The target is a BolA family transcriptional regulator from a Marinimicrobia bacterium. The site is a mostly helical surface, together with a neighbouring loop and strand, and the binder is a nanobody of 118 residues. All structures and outcomes here come from computation, and none has been measured.

Target sequence: MIKEKIEQLIKDKINIKYIEIKDTSSQHTNHANYKGGSHLRMKIVSDDFINKSLIKRHQLIYSILDKFIQKEIHAVILKTYTIKEFENL

Starting nanobody: QVQLQESGGGLVQAGGSLRLSCTTSGFNVDDYVISWFRQAPGEEREFVGRIFGNDGSTRYADSVKGRFTISRDNAKNTFYLQMNSLKTEDTAVYYCAALDLLILRYYWGQGTQVTVSS

Predicted structure:
């Protein structure tokens, strides 16, 4: 739901080779008082990152996702790679 | 630890000016985006403007363009919101927020009240 919407927003702006989004927190409706937002781990592989520093890559992703980060997402651990960088892992 | 503290709010006449301060600690400003938001009673929080820590570039909401300016003093770890030509519609609680660009997480100040009287 939120992950699918986020993925589509990123794909609309960035030419993505590979994207993975995992929710690393849980929201348990059976637990009293838990109303936290999502903690996400994201991996994004794209040659749109070529010649961009890590900070510039993250700024690009932030600019796409800012409305979600303000409300529905509490934190995103973001890993960004060019295709060549990803292949050399 | 990331900490943000707003100051400088108060009562001001329409057409007047006010400067808010956001004192920050616990982070490298180059890794953060500093934003100002505001919230009037009964309304959703509204983006006002932001400054990118790495290059100092700024962006503003259309409602405040030409009247509000964000600046920083790196020696004091302080960001400013200069508000000119104030209108009664600018009355709100103003929040400073820092976005950690490494983990894309906001940290929020407590807010400071700005009241613009006619």
């Amino acid at each position: 739901m939120i992950k699918e919407k986020i993925e589509q927003l990123i794909k609309d702006k960035i030419n993505i080779k590979y994207i993975e989004i995992k929710d690393t927190s849980s929201q348990h409706t059976n637990h009293a008082n838990y109303k936290g937002g999502s903690h996400l781990r994201m991996k994004i592989v794209s040659d749109d990152f070529i010649n961009k520093s890590l900070i510039k890559r993250h700024q690009l992703i932030y600019s796409i996702l800012d409305k979600f980060i303000q409300k529905e997402i509490h934190a995103v651990i973001l890993k960004t790679y060019t295709i060549k960088e990803f292949e050399n892992l | 630890q990331v900490q943000l503290q707003e100051s400088g709010g108060g009562l001001v006449q329409a057409g007047g000016s006010l400067r808010l301060s956001c004192t920050t600690s616990g982070f490298n400003v180059d890794d953060y985006v500093i934003s100002w938001f505001r919230q009037a009673p009964g309304e959703e929080r509204e983006f006002v403007g932001r400054i990118f820590g790495n290059d100092g570039s700024t962006r503003y909401a259309d409602s405040v363009k030409g009247r509000f300016t964000i600046s920083r003093d790196n020696a004091k770890n302080t960001f400013y919101l200069q508000m000119n030509s104030l209108k009664t519609e600018d009355t709100a609680v103003y929040y400073c927020a820092a976005l950690d660009l490494l983990i894309l997480r906001y940290y929020w100040g407590q807010g400071t009240q700005v009241t613009v009287s006619s």

Residues are numbered sequentially along each chain, not by an antibody scheme. The target's helices present nonpolar surface at Ile55, Tyr62 and Ile69, among the polar His58, Gln59 and Gln70 and the charged Lys56, Asp66 and Lys71. The strand contributes Ala75 and Val76.

In the starting model, the nanobody's CDR3 spans the helices and the strand. CDR1 touches target Ile55 and Tyr62, CDR2 lies along the stretch from Ile55 to Asp66, and the framework meets Gln70 and Lys71. Each trial modifies the current lead, meaning the best design so far, and is compared with it.

Trial 1 changes Val29 to Ile in CDR1 and Arg50 to Lys in CDR2, and predicted binding goes up. Position 29 has no stable contact with the target before or after. Lys50 keeps arginine's hydrogen bond to target Tyr62 but gives up the salt bridge to Asp66, while binder Tyr106 loses its own hydrogen bond to Tyr62. These losses do not explain the gain, and this trial alone cannot credit either change. Both are carried forward.

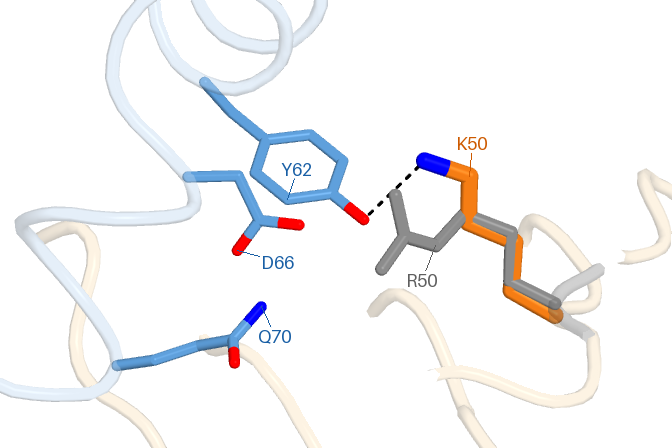
Arg50 to Lys, with the old side chain in gray, the new one in orange, and target Tyr62, Asp66 and Gln70 in blue. Here and below, any dashes link polar atoms that lie close in one sampled model; the text goes by what most predictions agree on, which may be fewer bonds.

After trial 2 returns Lys50 to Arg, the predicted affinity is lower. The salt bridge to target Asp66 comes back, as does the hydrogen bond from binder Tyr106 to target Tyr62. Since Ile29 is still present, the comparison isolates a preference for lysine, which stays. Extra polar contacts need not help, perhaps because polar groups must shed water to form them.

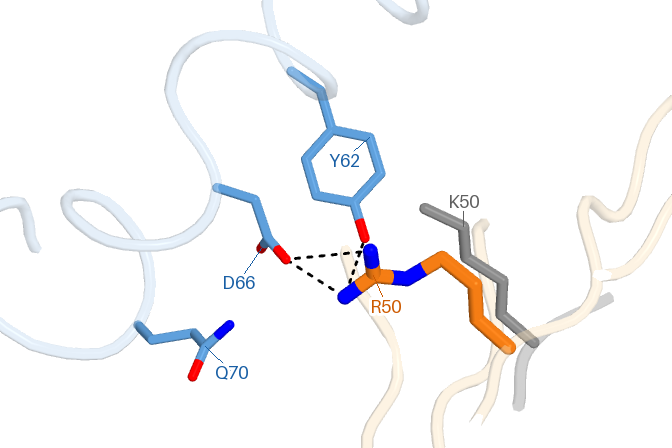
Lys50 to Arg beside target Tyr62, Asp66 and Gln70.

The variant in trial 3, Tyr106 to Leu in CDR3, is expected to bind far less tightly than the current lead. Tyrosine hydrogen-bonds to target Asp66 and rests against Ile69 and Gln70. With leucine, the nanobody cannot be placed reliably on the target. A shorter side chain with neither ring nor hydroxyl probably cannot serve this partly polar patch.

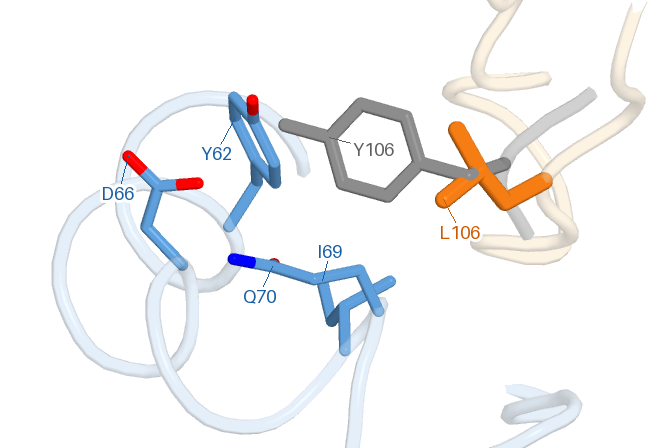
Tyr106 to Leu with target Tyr62, Asp66, Ile69 and Gln70.

Trial 4 changes Tyr106 to Trp, and computed binding drops sharply. The modelled complex is too uncertain to show what replaces tyrosine's contacts with target Asp66, Ile69 and Gln70. Aromatic character alone appears insufficient, possibly because the indole is bulkier and holds its hydrogen-bond donor in a different place. Tyr106 stays.

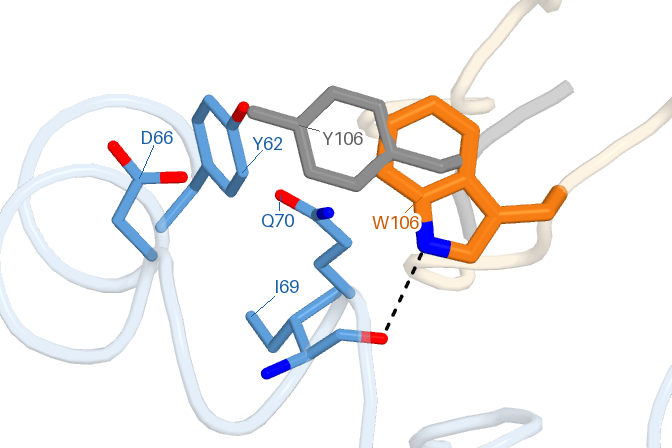
Tyr106 to Trp among target Tyr62, Asp66, Ile69 and Gln70.

After Asn54 to Leu in CDR2, in trial 5, the predicted affinity is about the same. Asparagine touches target Ile55 and hydrogen-bonds to Gln59. Leucine instead leans on target Lys56, and binder Leu102 picks up a contact with Ile55. The new nonpolar contacts may roughly repay the lost hydrogen bond. With no clear gain, the current lead keeps Asn54.

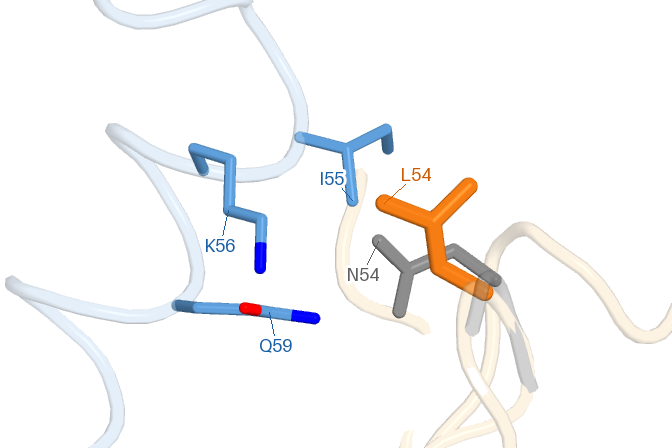
Asn54 to Leu near target Ile55, Lys56 and Gln59.

Trial 6 combines Ser35 to Thr in CDR1 with Leu104 to His in CDR3, a variant predicted to bind much less tightly than the current lead. Ser35 only grazes target Tyr62, whereas Leu104 sits against Ile69 and Val76. The variant has no dependable placement. A polar histidine in that greasy patch is a plausible cause, but the changes are not separated, and both are dropped.

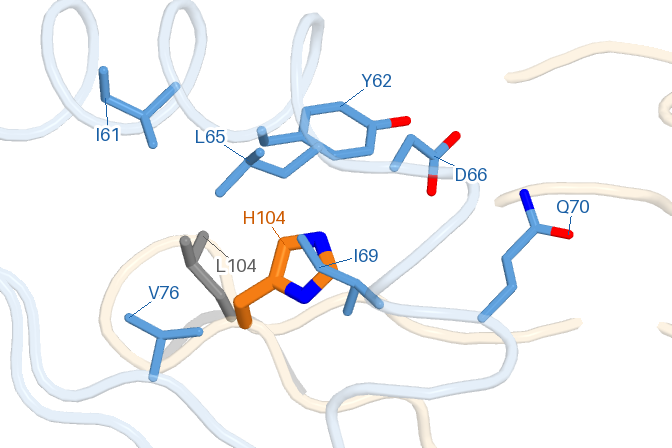
Leu104 to His, laid onto the earlier design's pose, with target Ile61, Tyr62, Leu65, Asp66, Ile69, Gln70 and Val76.

With Phe52 to Trp in CDR2 and Ile103 to Phe in CDR3, in trial 7, modelled binding falls steeply. In the current lead, Phe52 lies against target Gln59 and Tyr62, and the backbone of Ile103 hydrogen-bonds to that of target Val76. How the variant sits is unclear. Both changes add bulk, and either or both could disturb the fit, so neither is kept.

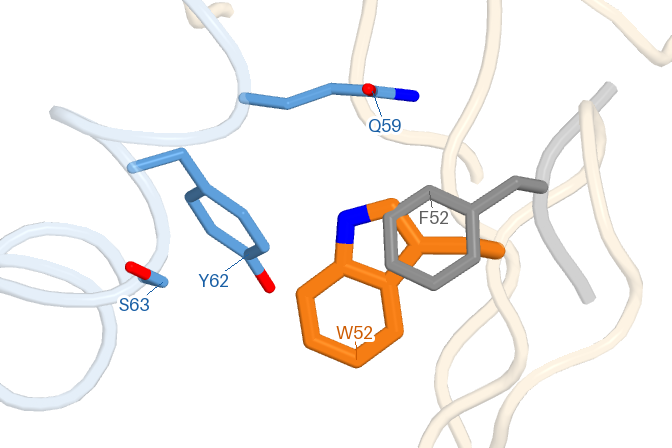
Phe52 to Trp beside target Gln59, Tyr62 and Ser63.

After trial 8 changes Asn54 to Asp, the predicted affinity is higher. Aspartate has nearly the shape of asparagine, and it retains the contact with target Ile55 and the hydrogen bond to Gln59. Its negative charge adds a salt bridge to target Lys56, which already pairs with binder Asp55. Where leucine traded contacts, aspartate adds to them, which likely explains the gain. This variant becomes the current lead.

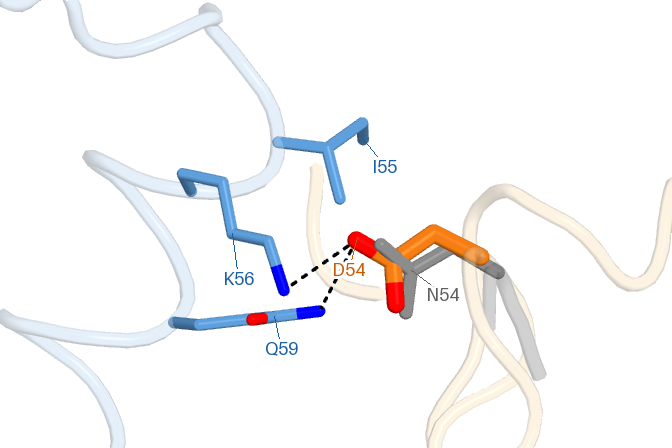
Asn54 to Asp with target Ile55, Lys56 and Gln59.

The trial 9 variant, with Asp54 to Trp and Ile103 to Tyr, is expected to bind far more weakly than the current lead. Tryptophan cannot reproduce aspartate's salt bridge to target Lys56 and may crowd Ile55 and Gln59. Tyrosine could in principle keep the backbone bond to target Val76, but no trustworthy arrangement emerges to show it. The loss cannot be assigned to either change, and both are discarded.

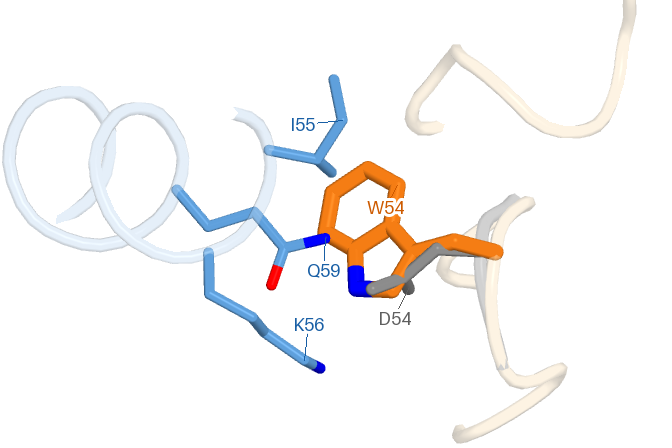
Asp54 to Trp, laid onto the earlier design's pose, near target Ile55, Lys56 and Gln59.

Trial 10 changes Leu99 to Phe in CDR3, and predicted binding goes down a long way. Leucine presses against target Tyr62, while phenylalanine keeps that contact and also reaches Ile69. The contacts alone do not account for the loss. The rigid ring may fit poorly in a space suited to leucine, which is retained.

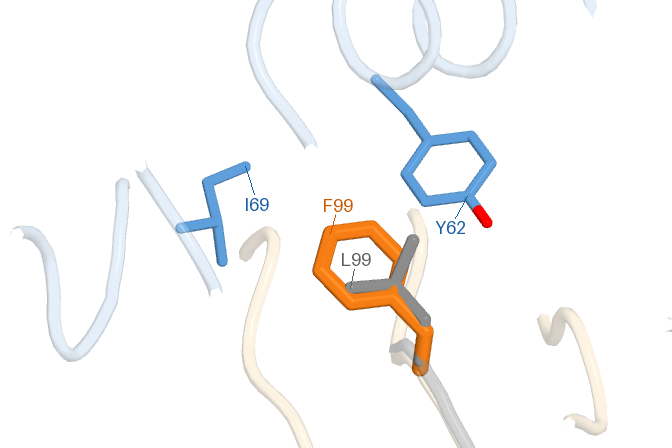
Leu99 to Phe next to target Tyr62 and Ile69.

After Ile103 to Phe alone, in trial 11, the computed affinity is lower. The backbone hydrogen bond to target Val76 survives, and the ring meets Ile77. Elsewhere, binder Tyr106 settles against target Asp66 and binder Asp31 loses touch with target Ile55, suggesting a small shift across the site. The loss is milder than in trial 7, so Trp52 probably contributes there, although the backgrounds differ at position 54. Ile103 stays.

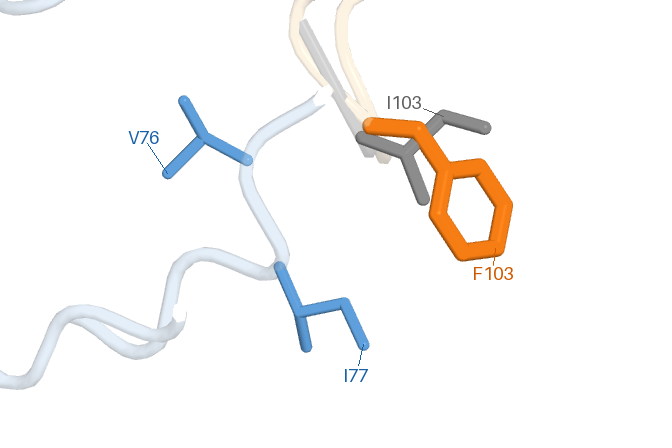
Ile103 to Phe alongside target Val76 and Ile77.

Trial 12 repeats Tyr106 to Leu, now with Asp54 present, and the variant is predicted to bind far less tightly than the current lead. Leucine touches target Gln70 but loses Asp66 and Ile69. Binder Lys50 and Leu101 also lose their contacts with target Tyr62, and binder Arg105 leaves target Ala75. Tyrosine thus seems to help seat the surrounding interface, and it is kept.

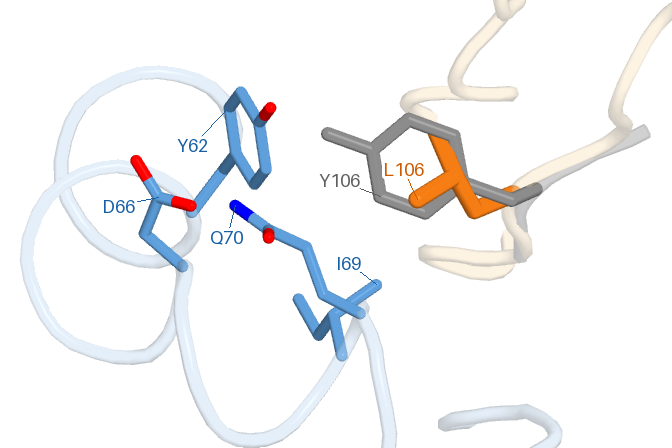
Tyr106 to Leu beside target Tyr62, Asp66, Ile69 and Gln70.

With Leu99 to Gly in trial 13, predicted binding declines greatly. Glycine removes the side chain that meets target Tyr62, and the nanobody's position becomes uncertain. The change may leave a cavity and loosen CDR3. Together with the phenylalanine result, this points to a medium-sized nonpolar residue here, and Leu99 remains.

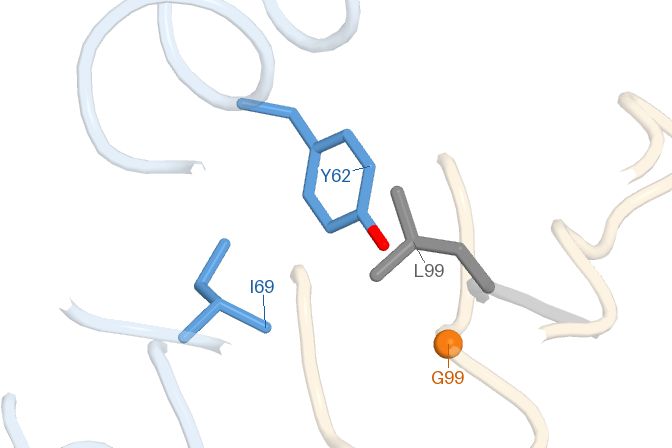
Leu99 to Gly with target Tyr62 and Ile69.

After Asp54 to Gly and Leu101 to Val in trial 14, the modelled affinity is much lower. Leu101 in CDR3 nestles among target Ile55, His58, Gln59 and Tyr62, with a backbone hydrogen bond to His58. The shorter valine may not fill that space, and glycine has no side chain to engage target Lys56 or Gln59. The variant yields no reliable complex, and either change could be responsible. Neither is kept.

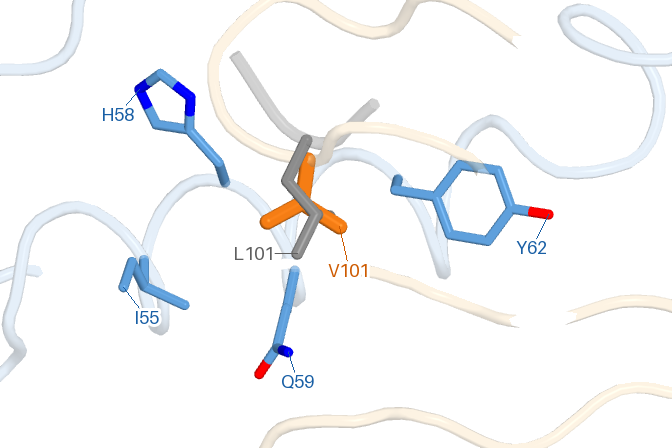
Leu101 to Val among target Ile55, His58, Gln59 and Tyr62.

Trial 15 pairs Val33 to Thr in CDR1 with Tyr106 to Phe, and is expected to give far weaker binding than the current lead. Threonine puts a hydroxyl where valine touches target Tyr62, while phenylalanine lacks the hydroxyl that tyrosine can offer target Asp66. The new contacts cannot be read with confidence. Both changes are dropped, and the pairing leaves open how much the tyrosine hydroxyl matters by itself.

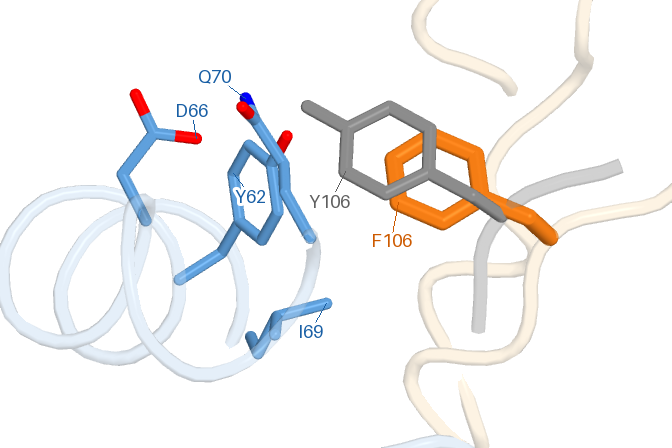
Tyr106 to Phe near target Tyr62, Asp66, Ile69 and Gln70.

Trial 16 changes Phe52 to His, and computed binding goes down markedly. Both rings lie against target Gln59, so the contacts offer no explanation. Histidine is smaller and more polar, and may be costlier to bury against the helix. The current lead keeps Phe52.

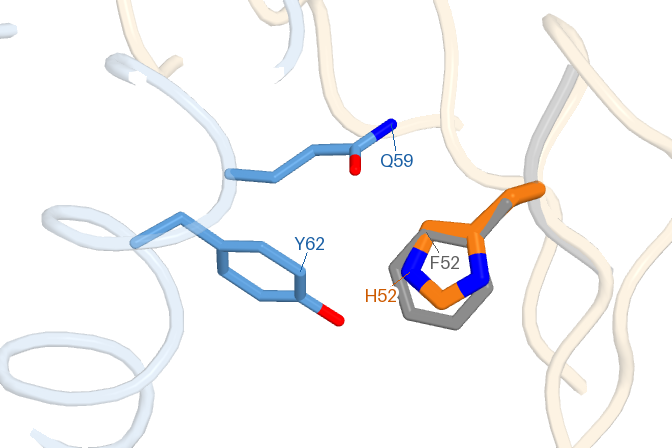
Phe52 to His next to target Gln59 and Tyr62.

After Leu104 to Met in trial 17, the predicted affinity is lower. In the current lead, leucine contacts target Ile69, Val76 and Leu78. Methionine keeps Ile69 and Val76 and reaches His58, Ile61 and Tyr62, but leaves Leu78, while binder Arg105 loses target Ala75. A poorer hold on the strand, or the cost of ordering a flexible side chain, may outweigh the wider reach. Leu104 stays.

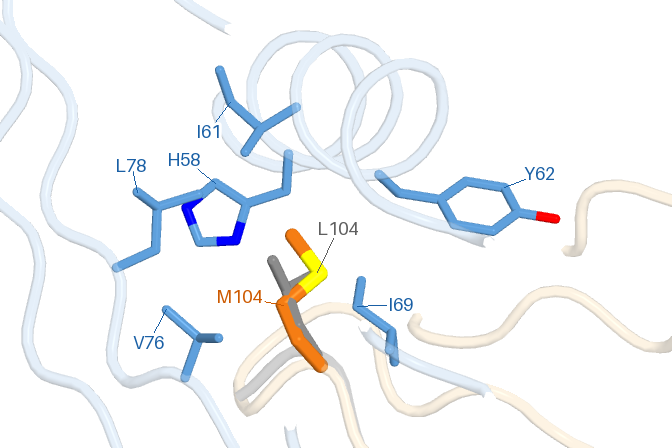
Leu104 to Met with target His58, Ile61, Tyr62, Ile69, Val76 and Leu78.

The Tyr106 to Met variant in trial 18 is predicted to bind much less tightly than the current lead. The hydrogen bond to target Asp66 disappears, and methionine only brushes Ile69, Gln70 and His74. A flexible chain seems unable to replace tyrosine's flat ring and polar tip, and the change is not kept.

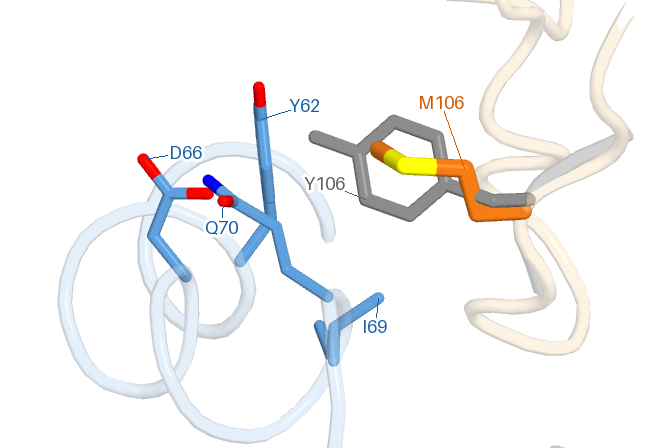
Tyr106 to Met beside target Tyr62, Asp66, Ile69 and Gln70.

The best design overall comes from trial 8 and carries Val29 to Ile, Arg50 to Lys and Asn54 to Asp. It is predicted to bind far better than the starting nanobody, and its interface is modelled with confidence.

Final nanobody: QVQLQESGGGLVQAGGSLRLSCTTSGFNIDDYVISWFRQAPGEEREFVGKIFGDDGSTRYADSVKGRFTISRDNAKNTFYLQMNSLKTEDTAVYYCAALDLLILRYYWGQGTQVTVSS

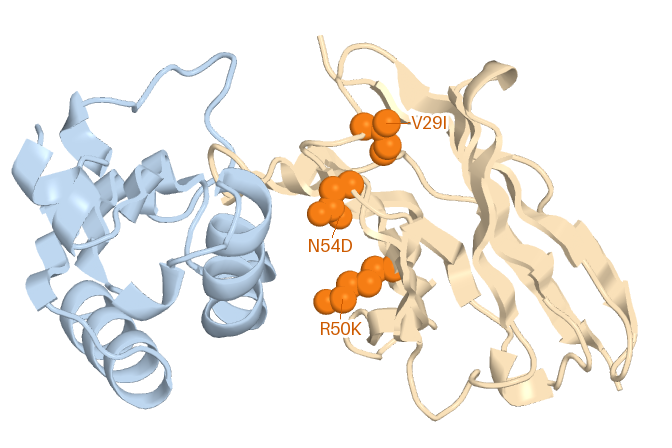
The whole final complex, with the target in pale blue, the binder in pale orange, and side chains that differ from the start as orange spheres.

Against this target, the predictions favor a closely fitted, largely nonpolar CDR3. Binder Leu99 and Leu101 meet target Tyr62, Leu104 covers target Ile69, Val76 and Leu78, and Ile103 pairs with the strand through its backbone. Binder Tyr106 combines a hydrogen bond to target Asp66 with contact along Ile69 and Gln70, and leucine, methionine and tryptophan all fare far worse there.

In CDR2, the predictions favor lysine over arginine at 50, phenylalanine over histidine at 52, and a small acidic residue at 54 to join Asp55 against target Lys56. Binder Val33 and Leu101 are reasonable to preserve, though they are changed only in pairs, and the separate value of Ile29 is unknown.

The changes to avoid are aromatic rings at binder positions 99 and 103, removal of the side chain at 99, methionine at 104 and, less certainly, polar residues at 33 and 104. A side chain that touches more of the target is often predicted to bind worse, so the better prospect is to preserve shapes that already fit while matching a nearby charge.